Minibinder designs against a Sciscionella DUF6292 family protein

The target is a DUF6292 family protein from Sciscionella.

Target sequence: MYNESDIDWLDWALRTYVHRVAAGFGLGPGATCCEVAELANAYIALATPAPHRPDREAALVWDQRYGWAFGIETYSGEDLLILAYHTEKLLPEPDAVVTFVKSVRAEPENYPTPADPPRFDTTTEELTSQLLTYLPVVG

Starting binder sequence: MTPEEARRLYERGERSLAFLQGRYAELEVELAIEVERALAAGLDPDDVEVVGEPRRELRAKRYMMKQIRKFLARMAQ

Modelled complex:
């Protein structure tokens, strides 16, 4: 059956995964937003600012091409200055993302900058299949 | 439009126009509800010093609405 349900399934699976990542920071679903447009992408509003910029709010962003990235907000959350990319996996375990943020906050120079971002060539079908590993048993 | 055509449009981003316009409208409604609730509670919804969960919800919605606007603007060119 070829219909928009495949897109809705990706959208649901992405939200489920992102909610689990946010829970690792003690954050509920309201701190997140996910959208599947040209590419799948997501945002998590972090509660704690970066140590080097205590006057700026911090966030995690994820997209299908670059994976997770940690950044600080420049204005009302409209633009983000990316400080570091998680380079190892497109869809790391939620606790690995928590570890990534802790490490970036402690030693930001150890992570790739925007001039050297990772690149993933994951198709939408591959992305959906990988996200299924994070679905709860009951649904 | 057939399901196969819809999938091809999605994969090329073309299916996204009407879908994203609808998603943007939904986010606008959700944001307006949060603003109305803040006003009913005696809070200033435009005060950037409002901290905690309501502030994070605003940030997340505003970020995603901007991504949608950027995509829609590109499609109009």

All structures and binding outcomes here are in silico predictions from a model, and none has been measured.

Design 1. The starting binder receives two mutations, arginine 15 to leucine in the first helix and glutamate 57 to aspartate in the second. Together they are predicted to diminish binding. One replaces a positive charge with a hydrocarbon and the other shortens an acidic side chain. Neither the starting binder nor the variant can be placed reliably on the target, so contacts offer no explanation. Both mutations are dropped.

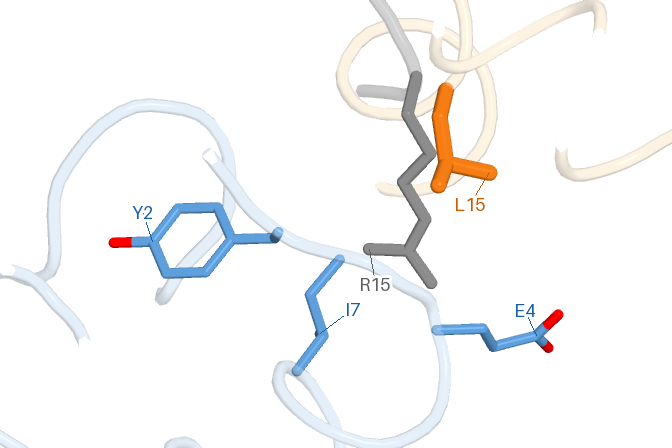
Binder arginine 15 to leucine near target Tyr2, Glu4 and Ile7, with the old side chain in gray, the new one in orange and target residues in blue. Here and below, any dashes link polar atoms that lie close in one sampled model; the text follows the consensus of the predictions, so the two can differ.

Design 2. Mutating glutamate 4 to tyrosine in the binder's first helix and arginine 59 to phenylalanine in its second makes the modelled interaction weaker. Both trade a charge for an aromatic ring, but the docking remains too uncertain to say why the pair fares worse. The starting sequence stays the best design so far.

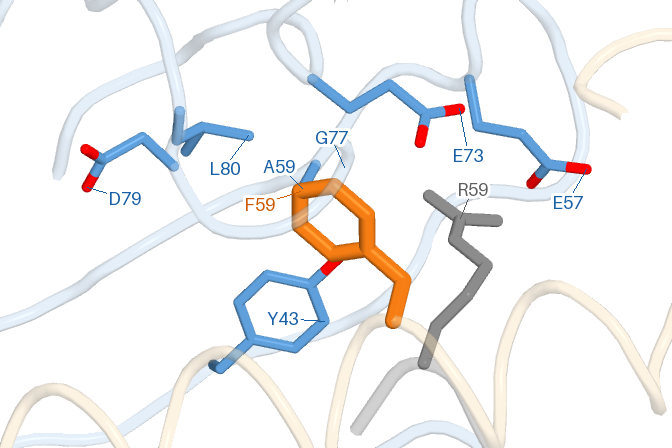
Binder arginine 59 to phenylalanine, with nearby target residues including Tyr43, Glu57, Glu73 and Asp79.

Design 3. The single mutation tyrosine 63 to lysine, in the binder's second helix, is predicted to boost binding. A credible pose now emerges, with Lys63 lying against Tyr43 on a target strand. A positive charge may be tolerated here because the target has acidic residues nearby, but Lys63 forms no salt bridge, and without a reliable earlier pose the gain is unexplained. The mutation is carried forward.

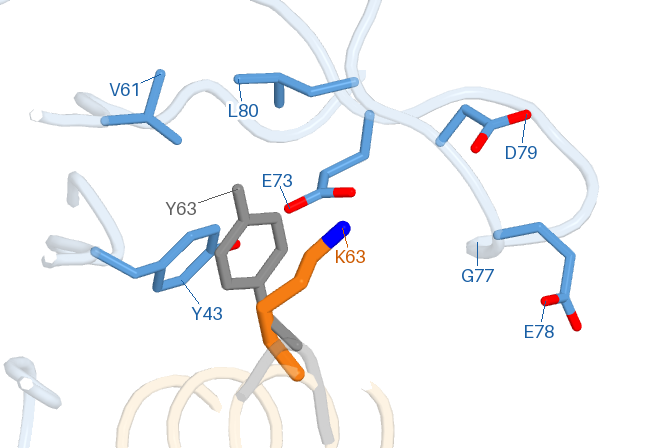
Binder tyrosine 63 to lysine, with target residues including Tyr43, Val61, Glu73 and Asp79.

Design 4. With glutamate 57 to histidine in the second helix, the binder underperforms the best design so far in silico. Its Glu57 rests against target Gly30, whereas the histidine variant has no dependable placement. A glycine offers little but backbone to touch, and a rigid ring may fit there less readily than a flexible side chain. Glutamate stays.

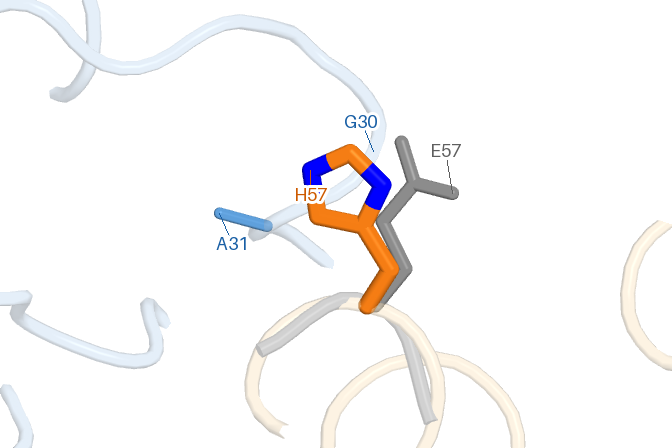
Binder glutamate 57 to histidine beside target Gly30 and Ala31.

Design 5. Changing lysine 61 to isoleucine, also in the second helix, is predicted to be harmful. Binder Lys61 donates a hydrogen bond to the backbone of target Gly30 and touches target Cys33. After the mutation, the docking becomes uncertain. Isoleucine's shorter, branched side chain cannot donate that bond, which may matter in this pose. Lysine is retained.

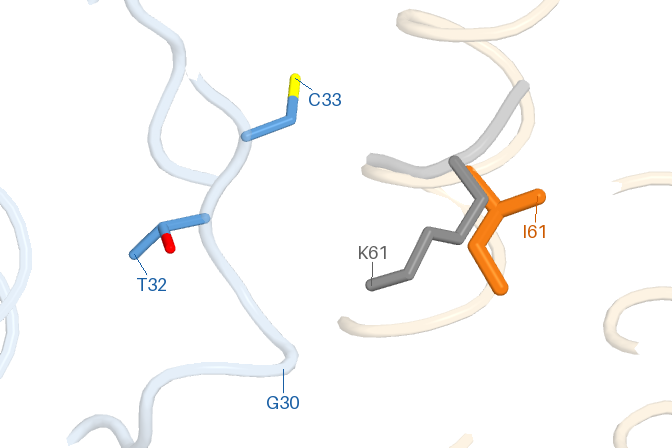
Binder lysine 61 to isoleucine near target Gly30, Thr32 and Cys33.

Design 6. This design combines leucine 9 to lysine in the first helix with alanine 60 to proline in the second, and is predicted to bind much more weakly. Before the change, binder Leu9 meets the nonpolar target residues Ile7 and Ala37, and binder Ala60 nestles against target Ala31, Thr32 and Tyr43. Afterward there is no clear pose. Lysine brings charge to a hydrophobic contact and proline tends to disrupt a helix, so either could be responsible. Neither is kept.

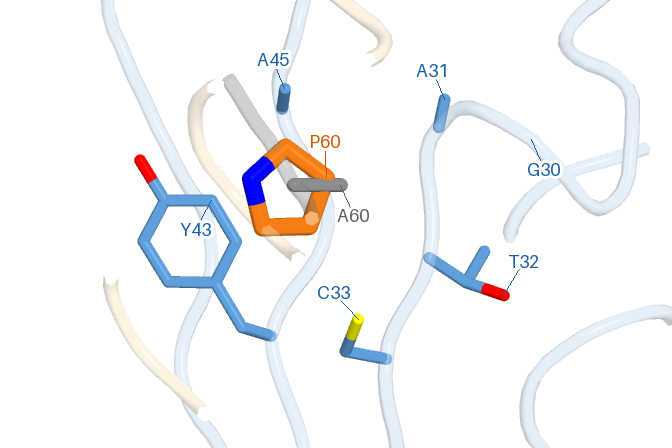
Binder alanine 60 to proline, with target residues including Ala31, Thr32 and Tyr43.

Design 7. Alanine 60 to leucine, made alone, is predicted to diminish binding sharply. The close fit of binder Ala60 with target Ala31, Thr32 and Tyr43 gives way to an unresolved placement. Leucine is nonpolar and comfortable in a helix, so size is the likely problem: the helix seems to approach the target too closely here for much more than a methyl group. Alanine remains.

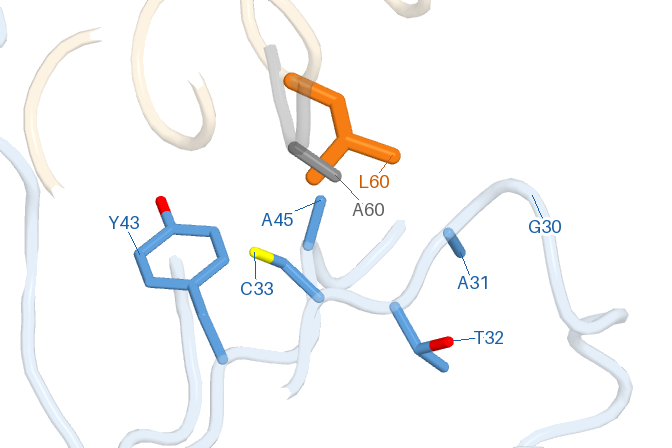
Binder alanine 60 to leucine, with target residues including Ala31, Thr32 and Tyr43.

Design 8. When arginine 59 to lysine is paired with glutamine 67 to methionine, both in the second helix, the modelled interaction gets much weaker. Binder Arg59 lies along target Ala45 and Glu57, forms a salt bridge with that glutamate, and hydrogen bonds to the backbone of target Leu46 and Ala58. Binder Gln67 only grazes target Asn41. The variant cannot be docked with confidence. Lysine keeps the charge but lacks arginine's broad, flat array of hydrogen bond donors, making it the likelier cause, though the two mutations are not separated. Both are discarded.

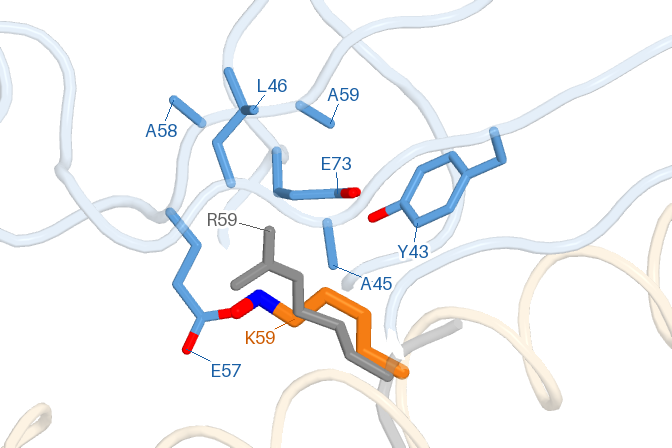
Binder arginine 59 to lysine, with target residues including Ala45, Leu46, Glu57 and Ala58.

Design 9. Phenylalanine 71 to glutamate, late in the second helix, is predicted to boost binding greatly. Binder Phe71 touches target Ala37, while Glu71 instead hydrogen bonds to target Asn41, despite sitting near the like charge of target Glu35. The first helix also adjusts. Binder Arg8 meets target Tyr2, binder Ser16 hydrogen bonds to target Glu35 and binder Leu20 reaches target Cys33, while binder Leu9 leaves target Ile7. A polar side chain may suit this largely polar patch better than a ring and allow both helices to settle. This becomes the best design so far, carrying Lys63 and Glu71.

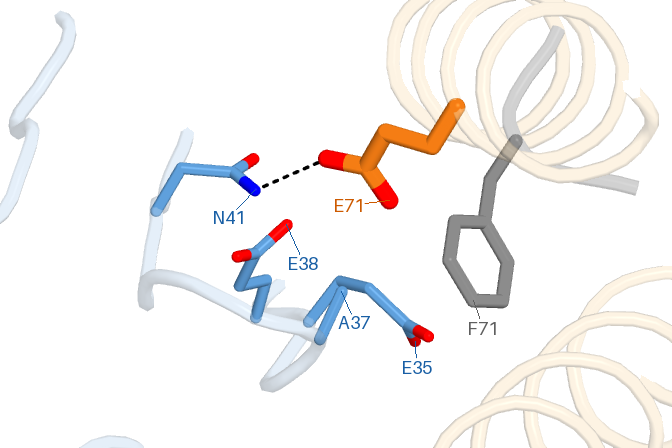
Binder phenylalanine 71 to glutamate among target Glu35, Ala37, Glu38 and Asn41.

Design 10. Arginine 15 to leucine returns, this time alone, and is predicted to be very harmful. In the best design so far, binder Arg15 forms a salt bridge with Glu4 in a helix near the target's N terminus. Leucine cannot pair with that charge, and the variant loses its defined pose. This suggests that the bridge helps secure the first helix, and arginine is kept.

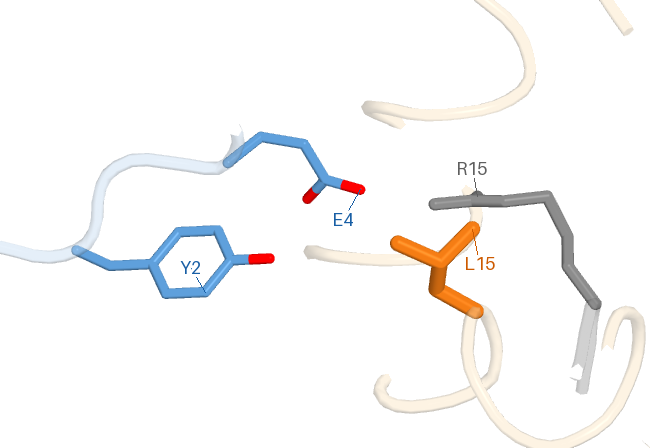
Binder arginine 15 to leucine near target Tyr2 and Glu4, with the variant laid onto the earlier design's pose.

Design 11. A binder with arginine 12 to isoleucine in the first helix and lysine 61 to glutamine in the second underperforms badly in silico. Binder Arg12 forms salt bridges with target Glu4 and Asp8 and leans on target Ile7, and binder Lys61 bonds to the target's Gly30 backbone. Neither replacement keeps a consistent contact. Binder Met1 also loses target Glu38, and binder Glu5 loses target Tyr2. Gains in the second helix, including binder Gln67 bonding to target Asn41, do not appear to compensate. A loosened first helix is a plausible cause, but the blame cannot be divided, and both mutations are dropped.

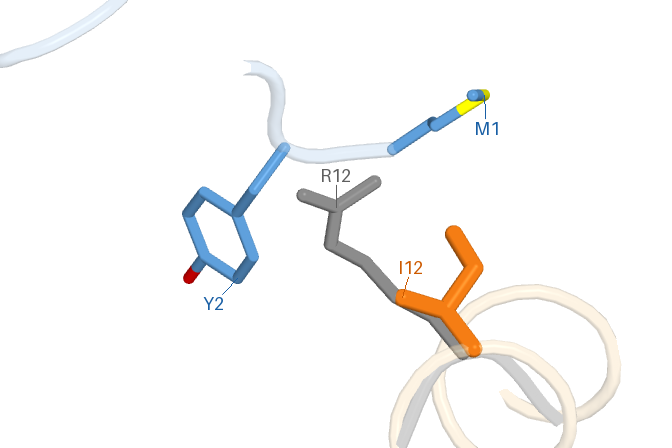
Binder arginine 12 to isoleucine with target Met1 and Tyr2, the old binder being laid onto the new pose.

Design 12. The mutations are phenylalanine 19 to glutamate in the first helix and lysine 63 to tyrosine in the second, and the binder is predicted to bind much more tightly. Its position 19 has no persistent target contact before or after. Binder Lys63 touches target Tyr43, whereas the restored Tyr63 covers both Tyr43 and Val61, as a broad ring can. Binder Arg59 adds a salt bridge to target Glu73. The gain comes even though binder Lys61 loses its bond to target Gly30 and binder Glu71 moves near the like charge of target Glu38. Neither mutation can take sole credit, and since lysine outperforms tyrosine in design 3, the preference at 63 may depend on the rest of the binder. Both are carried forward alongside Glu71.

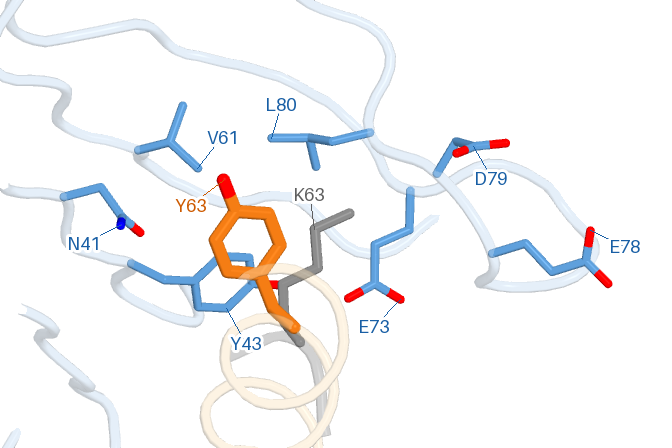
Binder lysine 63 to tyrosine, with target residues including Tyr43, Val61 and Glu73.

Design 13. Glutamate 57 to histidine is tried on this new background, and the modelled interaction gets far weaker. Binder His57 touches target Gly30 just as the glutamate does, but the pose shifts. Binder Glu5 and Leu9 come away from target Tyr2, while new contacts form, such as binder Leu20 with target Ala37 and binder Arg55 with target Glu57. The local contact does not explain the drop, although a change in shape or charge here may reposition the whole binder. Glutamate stays.

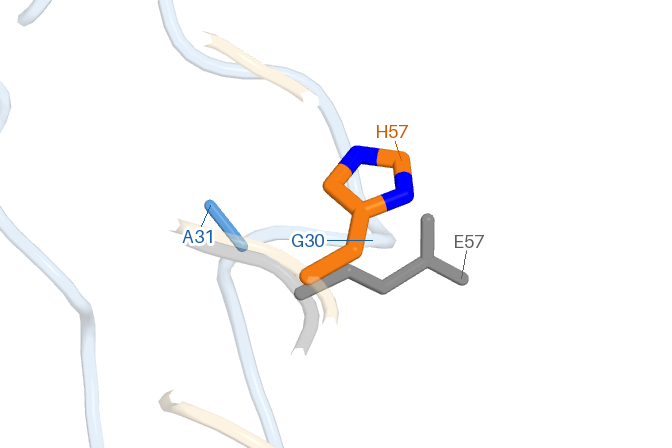
Binder glutamate 57 to histidine next to target Gly30 and Ala31.

Design 14. Alanine 60 to lysine and lysine 66 to arginine, both in the second helix, are together predicted to diminish binding substantially. Binder Lys60 keeps alanine's contact with target Tyr43, exchanges Thr32 for Cys33 and bonds to the Gly30 backbone. Binder Arg66 preserves the salt bridge to target Asp79 but no longer touches Glu78. Some contacts form elsewhere, but binder Leu9, Ser16 and Leu20 lose target Ala37, Glu35 and Cys33, respectively. Crowding at position 60 would agree with design 7, though Arg66 may contribute. Neither is adopted.

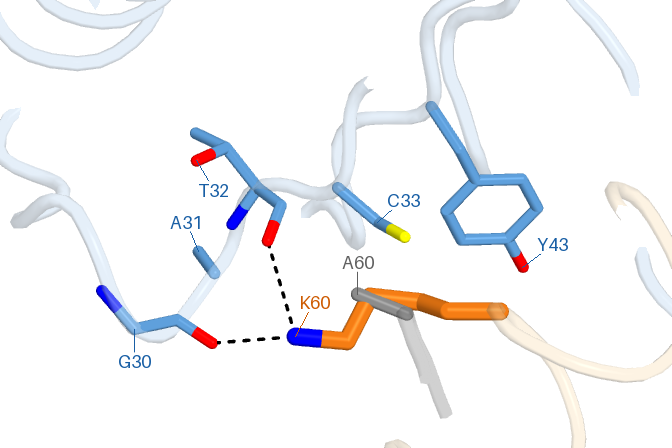
Binder alanine 60 to lysine, with target residues including Gly30, Thr32, Cys33 and Tyr43.

Design 15. With arginine 56 to glutamate and methionine 64 to alanine in its second helix, the binder is predicted to bind far more weakly. Its Arg56 stretches across target Leu27, Ala45 and Ala47, while the shorter Glu56 trades Leu27 for Ala31. Binder Met64 spans target Cys33, Cys34, Glu35, Asn41 and Ala42, but alanine reaches only Cys33. The pose shifts and binder Glu5 leaves target Tyr2. Lost packing and a charge reversal facing an acidic target could both contribute. The best design so far is unchanged.

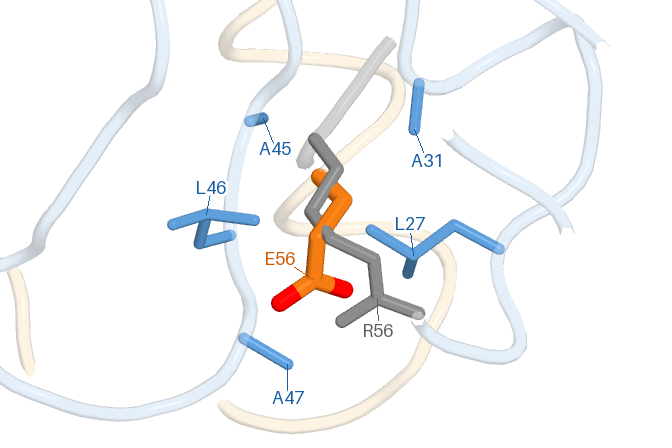
Binder arginine 56 to glutamate, with target residues including Leu27, Ala31, Ala45 and Ala47.

Design 16. Arginine 59 to leucine and methionine 64 to lysine, again in the second helix, are predicted to be very harmful in combination. Binder Leu59 retains only target Ala45, giving up arginine's backbone hydrogen bonds and its salt bridges to target Glu57 and Glu73. Binder Lys64 touches target Cys33 and bonds to the Cys34 backbone, but covers much less of the strands than methionine. A new salt bridge from binder Lys70 to target Asp79 does not rescue the design. Either loss could account for the drop, and both mutations are rejected.

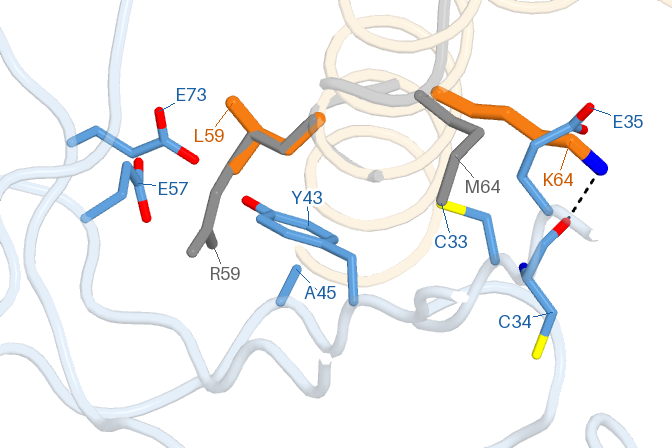
Binder arginine 59 to leucine and methionine 64 to lysine, with target residues including Cys33, Cys34, Ala45, Glu57 and Glu73.

Design 12 is the best overall. It has a confidently modelled interface and far outperforms the starting binder in silico. With position 63 back to tyrosine, it differs from the start only by phenylalanine 19 to glutamate and phenylalanine 71 to glutamate.

Final binder sequence: MTPEEARRLYERGERSLAELQGRYAELEVELAIEVERALAAGLDPDDVEVVGEPRRELRAKRYMMKQIRKELARMAQ

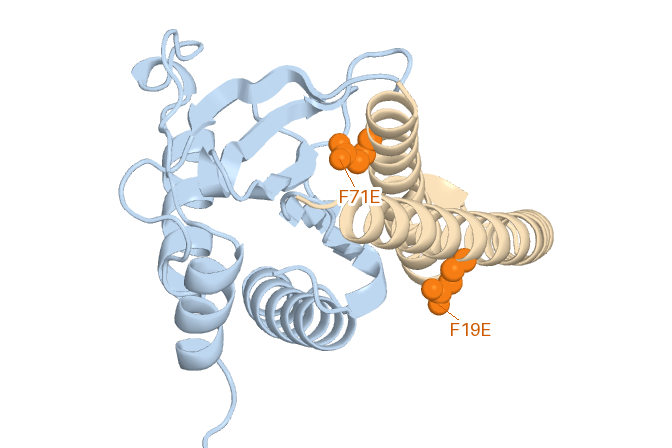
The final complex, with the target in pale blue, the binder in pale orange and the side chains that differ from the start as orange spheres.

Against this target, the predictions favor a binder that surrounds close packing on the strands with positive charges facing acidic residues. On the binder's first helix, Arg15 pairs with target Glu4 and Arg12 with target Asp8, while Leu9 supplies a nonpolar contact to target Tyr2 and Ala37. On its second helix, Arg59 joins target Glu57 and Glu73 to nearby backbone, Lys66 pairs with target Asp79, and Arg74 with target Glu38. The binder's packing comes from a small Ala60 against target Thr32 and Tyr43, a long nonpolar Met64 across the strands, Tyr63 over target Tyr43 and Val61, and Arg56 along target Leu27, Ala45 and Ala47.

Single mutations give the clearest guidance for the binder, and the predictions favor arginine at 15, glutamate over histidine at 57, lysine over isoleucine at 61, alanine over leucine at 60, and glutamate over phenylalanine at 71, even with target acids nearby. Support for Leu9, Arg12, Glu19, Arg56, Arg59, Met64 and Lys66 comes only from paired mutations, and the choice at 63 appears to depend on context. The changes to avoid, by these predictions, are adding bulk at 60, replacing the interface arginines, and shrinking or charging Met64.